Engineer: A loop tyrosine on the target, a Pseudomonas imm11 family protein, meets both helices of our 64-residue minibinder.

The target is: MKYYILRHEDAGGEFIDGEVSLHPSIEGYYQIGKSVVSAGTVVKVKKPIKKLNSDFFFTTSGAFFVSGKMREVLEKHHTLIEFYEADIQYFGGVSVEGEYYFIHVSCKVSCFDYFNSEYSGKVMVLDRISKKELSPDYKVRGVKKMAVVESETSGLDFFFVDNVIWIDPIITESVVISAAAEKLNLNIEQI

The starting binder is: SQVEVTSEELKILLAILFSLERAVKKFKKKHGGTEQAKMLEELAFNFKDFYAEKKINFEEEMNK

A model of the two together, with the target as the first chain:
């Protein structure tokens, strides 16, 4: 199965700097794994932008957002995403046209492929694995080529990879094909 | 604090990362294939790795 890195990029060439309000309140910065109970999500864009036309974007508060069409694509696939309605407001308070959702993911997936990936210290890491001496807390860094072990993904179509210094989610080819059929504006790279 | 960076520092680091990635993308579009473009890509790669480490450490501390 083919996998893709889903990269953040706003379609207008501007990043989204916005405050995210959650219930219960999460201090200052979004974290994968933190419980989210309420959907009082508001994003106030702090800089003037011309138009939000991204279907997947990342804010400076660390939170991820999707368009309503991207939500529909993801909901037709095997994911563990929780969607919460988001009120995205331009600088000056005018709401963005269209539906947007804050997405939450409660865990990462231990599916990093130590053999087919390229990363810093690979010889040492593989040696420790062969001797069963790699700490379960060890995080690979300097990843120049990402690979995942398909059998370790639990069949998920959207996930974050554990045991690696890496921030972008991974999506399957099936998600990419579905998003392309809907003419979504995604920034992807095949792995 | 047991966290190496604060949430406000993470916001600043991410804003810097976004600006750097935009600059690299713009430079590559005009000057792709040059040594300067390769050097800028490597700088952005290293900064993203630094930011990712700080974010992940912050996440782990806050999930305790």

Analyst: That is target Tyr29. Every structure and verdict here comes from computational prediction, with no experiment behind it.

Engineer: The first candidate combines p.Lys48Arg and p.Ala52Glu. Binder Lys48 touches target Ile167 and pairs with Asp168, while binder Ala52 rests against target Ile165. What happens?

Analyst: The pair is predicted to be very damaging, so the start remains the working design. No reliable pose emerges. Arginine preserves the charge, so I suspect the glutamate, which puts an acid against a hydrophobic side chain.

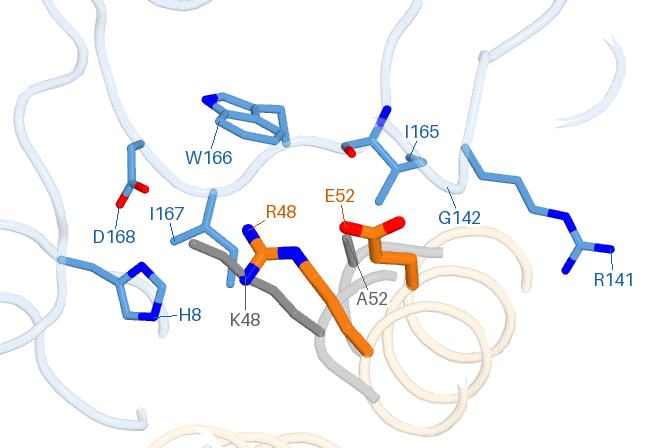
Mutations p.Lys48Arg and p.Ala52Glu near target Ile165, Ile167 and Asp168, with old side chains gray, new ones orange and target residues blue. Throughout, dashed lines are the polar contacts of just the one model drawn; the text goes by what most predictions agree on, which may be fewer bonds.

Engineer: What about p.Lys48His with p.Glu59Trp? Binder Lys48 pairs with target Asp168, and binder Glu59 engages target Gln31, Lys108 and the Ile32 backbone.

Analyst: A large predicted loss, with no dependable placement. Both mutations remove a salt-bridging charge, which may be the cause.

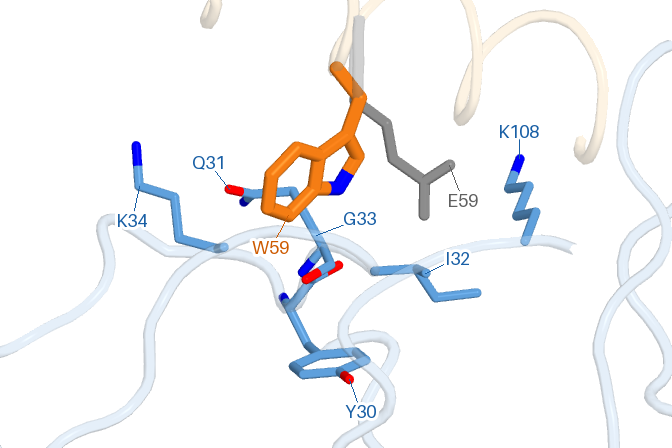
Mutation p.Glu59Trp, overlaid on the earlier pose, near target Gln31, Ile32 and Lys108.

Engineer: Next come p.Ala15Arg and p.Glu53Asp. Binder Ala15 grazes target Thr60, and binder Glu53 pairs with target Arg141 and touches Ile165.

Analyst: These are expected to help, and both enter the working design. Binder Arg15 lies against target Thr60 and forms a salt bridge with Asp17, while the shorter binder Asp53 still pairs with target Arg141. The added charge pair plausibly explains the gain, though neither mutation is isolated.

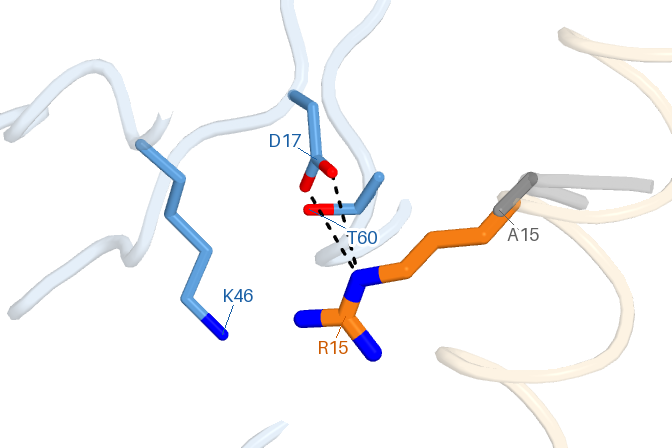
Mutation p.Ala15Arg with target Asp17, Lys46 and Thr60.

Engineer: And p.Lys11Gln with p.Asp49Glu? Binder Lys11 touches target Tyr29 and hydrogen-bonds to the Gly28 backbone. Binder Asp49 engages target Arg141 and the Gly142 backbone.

Analyst: They are predicted to be tolerated, without a gain, so neither is kept. Both backbone bonds survive, perhaps explaining the tie, although binder Glu49 loses the salt bridge to target Arg141 and now touches Ile165.

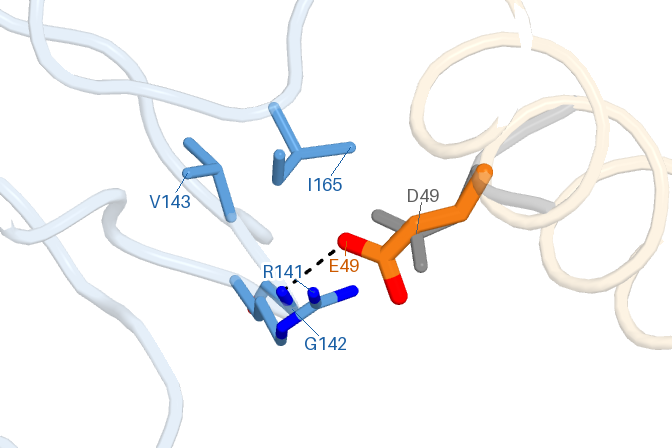
Mutation p.Asp49Glu with target Arg141, Gly142 and Ile165.

Engineer: How about p.Lys11Asn with p.Phe58Pro? Both old residues touch target Tyr29, and binder Phe58 also meets target Gln31.

Analyst: This candidate is predicted to bind far more weakly, and its pose is uncertain. Proline lacks the backbone hydrogen a helix needs, so it may distort the second helix.

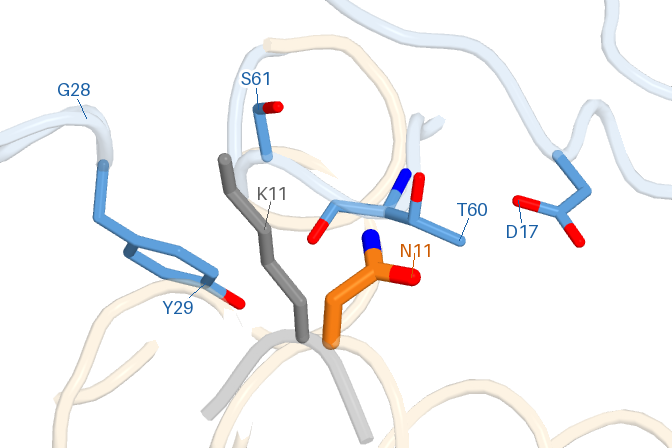
Mutation p.Lys11Asn, overlaid on the earlier pose, near target Gly28 and Tyr29.

Engineer: Then p.Leu10His and p.Lys11Met, replacing neighbors that both lean on target Tyr29?

Analyst: They are expected to hurt badly, and no trustworthy complex forms. Histidine makes a hydrophobic contact more polar, and methionine's side chain cannot donate a hydrogen bond to target Gly28. Either could matter.

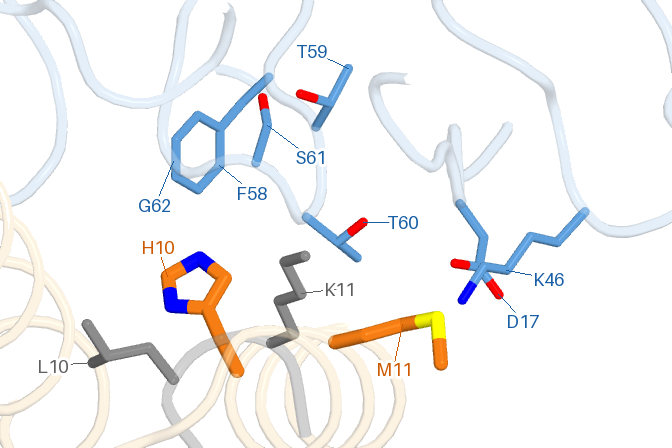
Mutations p.Leu10His and p.Lys11Met with target Phe58, Thr60 and Ser61.

Engineer: What of p.Lys11Arg with p.Leu14Ala? Binder Lys11 bonds to target Gly28, and binder Leu14 sits against target Phe58 and Thr60.

Analyst: The pair is predicted to boost binding and joins the working design. Binder Arg11 keeps the bond and lies along target Gly28 and Tyr29, while binder Ala14 touches only target Thr60. Binder Lys55 now reaches target Phe58, and binder Asn63 bonds to the target Lys34 backbone. Less bulk may let the helices settle differently.

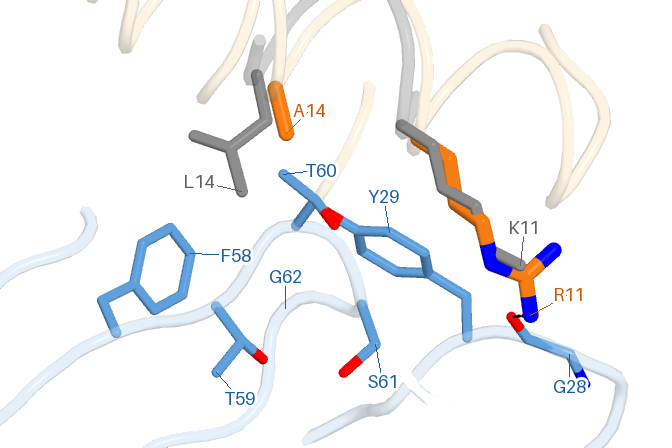
Mutations p.Lys11Arg and p.Leu14Ala with target Gly28, Tyr29, Phe58 and Thr60.

Engineer: Consider p.Phe45Tyr and p.Ile56Lys. Binder Phe45 covers the target loop from Gly142 to Lys144, and binder Ile56 touches target Lys139 and Ile165.

Analyst: The predicted loss is large, leaving no credible pose. The new lysine may be repelled by target Lys139 and suit Ile165 poorly, though the tyrosine's hydroxyl could also contribute.

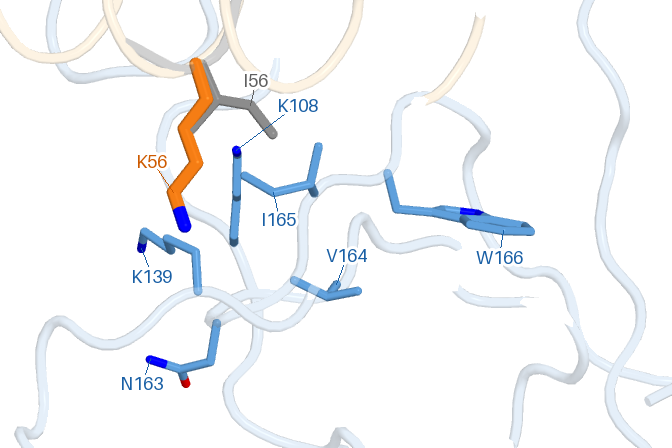
Mutation p.Ile56Lys, overlaid on the earlier pose, near target Lys139 and Ile165.

Engineer: And p.Arg22Tyr with p.Tyr51Val? Binder Arg22 touches target Phe15. Binder Tyr51 hydrogen-bonds to target Tyr29 and contacts its Phe58 and Ile167.

Analyst: They are predicted to diminish binding sharply, with the placement unresolved. Valine has neither tyrosine's reach nor its hydroxyl, so it probably leaves a gap.

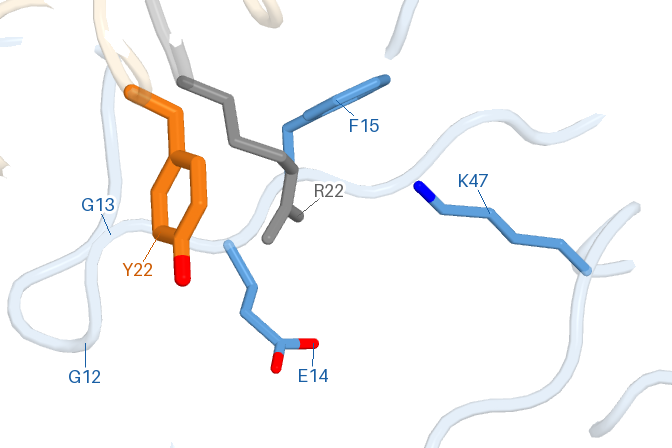
Mutation p.Arg22Tyr with target Glu14, Phe15 and Lys47.

Engineer: Next are p.Arg11His and p.Lys48Arg. The old residues bond to target Gly28 and Asp168, respectively.

Analyst: These are predicted to be tolerated, and the working design stands. Binder His11 loses the backbone bond but touches target Tyr29 and Ser61, while binder Arg48 keeps the salt bridge. That supports suspecting p.Ala52Glu in the first candidate.

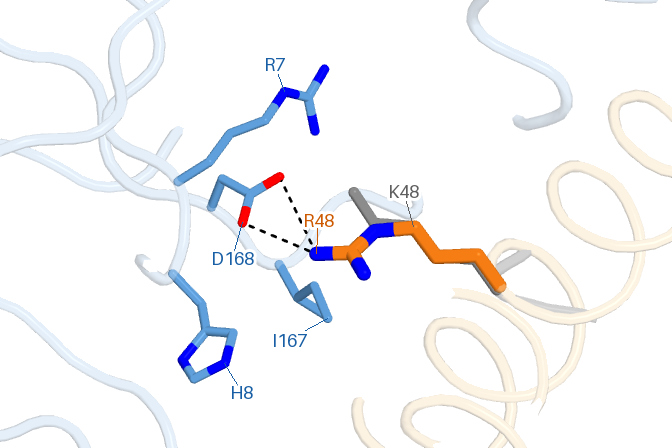
Mutation p.Lys48Arg with target Arg7, Ile167 and Asp168.

Engineer: What about p.Leu10Ile with p.Glu59Pro? Binder Leu10 touches target Tyr29, and binder Glu59 meets target Gln31 and Lys108.

Analyst: The combination is expected to hurt greatly. Binder Ile10 still touches target Tyr29, but binder Pro59 has no lasting contact, and the salt bridges to target Lys108 and Lys139 disappear. Proline may unsettle the helix end, though isoleucine could share the blame.

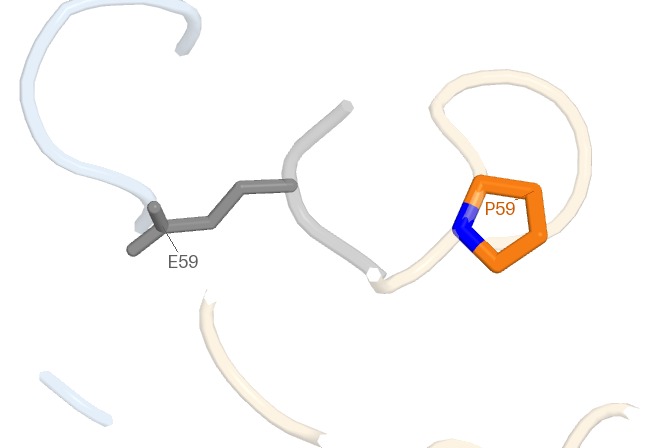
Mutation p.Glu59Pro, with the old binder overlaid on the new pose and no target residue close enough to draw.

Engineer: And p.Leu10Met with p.Glu21Tyr? Binder Leu10 meets target Tyr29, while binder Glu21 hydrogen-bonds to target His8, close to target Glu9.

Analyst: This candidate is predicted to bind more weakly. Both new residues keep those neighbors, but the hydrogen bond goes, and binder Arg11 slips off target Tyr29. Those losses may outweigh contacts gained elsewhere.

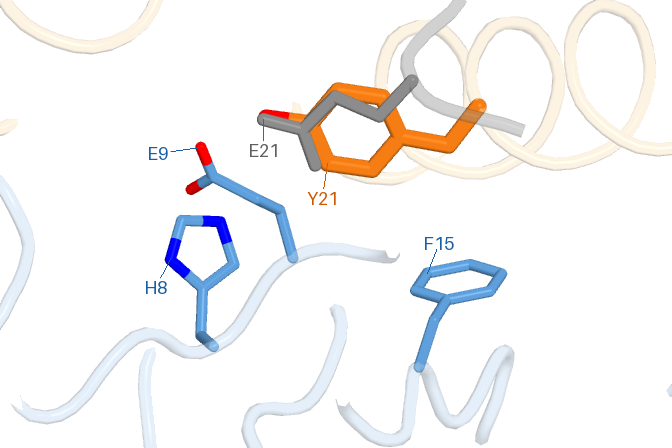
Mutation p.Glu21Tyr with target His8, Glu9 and Phe15.

Engineer: How do p.Leu10Phe and p.Ala14Val fare? The old residues touch target Tyr29 and Thr60, respectively.

Analyst: They are predicted to be severely damaging, and no convincing pose remains. Enlarging side chains a helical turn apart may crowd this face.

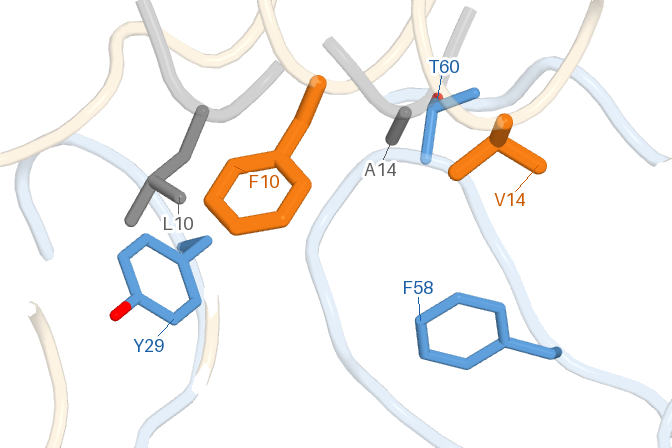
Mutations p.Leu10Phe and p.Ala14Val with target Tyr29, Phe58 and Thr60.

Engineer: Then p.Arg11Val and p.Phe58Glu? Both old residues contact target Tyr29, and the arginine bonds to target Gly28.

Analyst: A predicted loss. Binder Val11 touches target Thr60 instead, and binder Glu58 only brushes target Gln31. Stripping cover from the tyrosine is a likely cost.

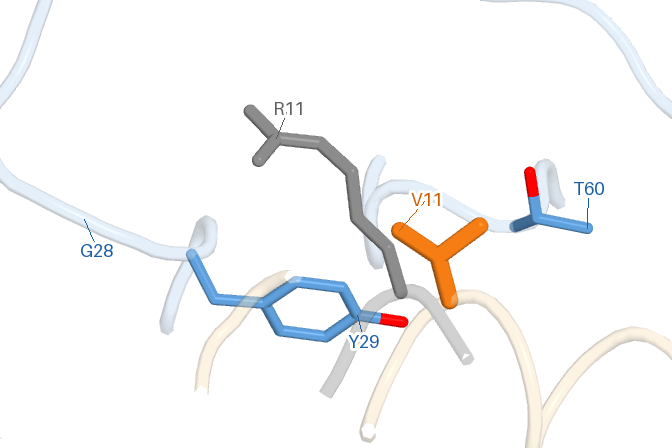
Mutation p.Arg11Val with target Gly28, Tyr29 and Thr60.

Engineer: What of p.Phe18Asp with p.Glu21Asp? Binder Phe18 lies against target Phe15, Phe58, Thr59 and Thr60, and binder Glu21 bonds to target His8.

Analyst: They are predicted to diminish binding greatly, with no reliable arrangement. Burying a charge against aromatic rings is probably costly, and the shorter acid may miss the histidine.

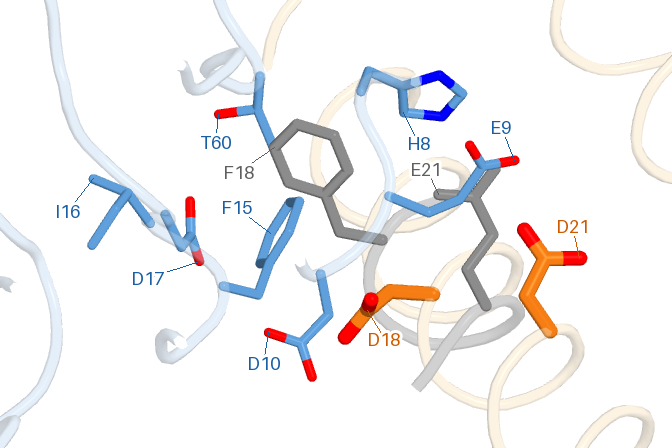
Mutations p.Phe18Asp and p.Glu21Asp with target His8, Phe15 and Asp17.

Engineer: And p.Glu9Phe with p.Phe18Leu? Binder Glu9 has no persistent target contact, and binder Phe18 occupies that aromatic patch.

Analyst: This candidate is predicted to bind more tightly and becomes the working design. Binder Leu18 retains target Phe15 and Phe58, while binder Phe9 finds no stable partner. Leucine suits a hydrophobic patch, but the contacts do not explain the gain.

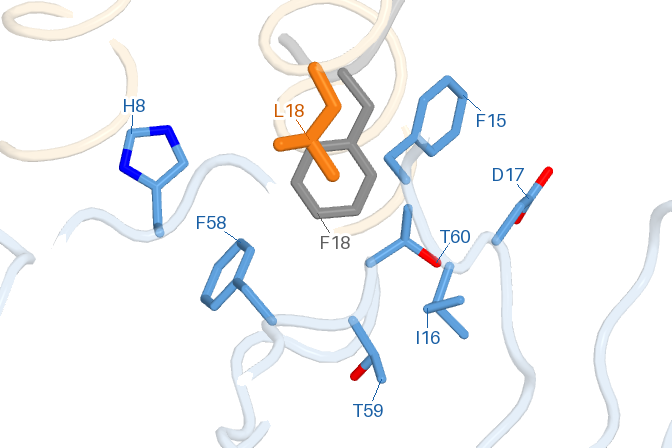
Mutation p.Phe18Leu with target Phe15, Phe58 and Thr60.

Engineer: How about p.Leu10Ile with p.Glu21Gln? The old residues meet target Tyr29 and His8, respectively.

Analyst: A large predicted loss. Binder Ile10 still touches target Tyr29, while binder Gln21 leaves target His8 and touches only target Glu9. Binder Asn63 also loses its bond to target Lys34. The missing bonds may matter, as may isoleucine's branching near the helix backbone.

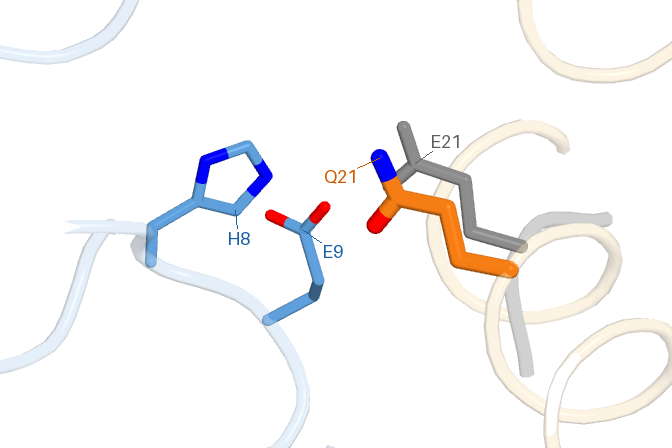
Mutation p.Glu21Gln with target His8 and Glu9.

Engineer: Which design comes out best?

Analyst: The one carrying p.Glu9Phe, p.Lys11Arg, p.Leu14Ala, p.Ala15Arg, p.Phe18Leu and p.Glu53Asp. It is predicted to bind far more tightly than the start, with a confidently modelled interface.

Its sequence is: SQVEVTSEFLRILARILLSLERAVKKFKKKHGGTEQAKMLEELAFNFKDFYADKKINFEEEMNK

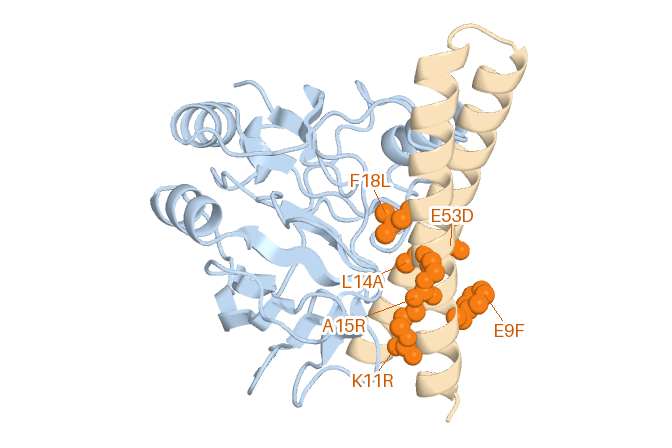
The final complex, with the target pale blue, the binder pale orange and side chains that differ from the start as orange spheres.

Engineer: So what does this target want from a binder?

Analyst: The predictions favor surrounding target Tyr29 with binder Leu10, Tyr51 and a polar residue such as arginine at 11. They favor a small side chain at binder position 14 and a hydrophobic one at 18, facing target Phe15 and Phe58. Binder Ala52 and Ile56 give target Ile165 nonpolar cover, and binder Phe45 lies over the target's Gly142 loop.

Around these, they favor complementary charges: binder Arg15 and a basic residue at 48 for target Asp17 and Asp168, binder acids at 49 and 53 for target Arg141, and binder Glu59 and Glu60 for target Lys108 and Lys139. Binder Glu21 supplies the hydrogen bond to target His8.

They disfavor proline in the second helix, new charges on hydrophobic contacts, and every candidate replacing binder Leu10 or Glu21. Because the mutations come in pairs, each single-position preference remains an inference.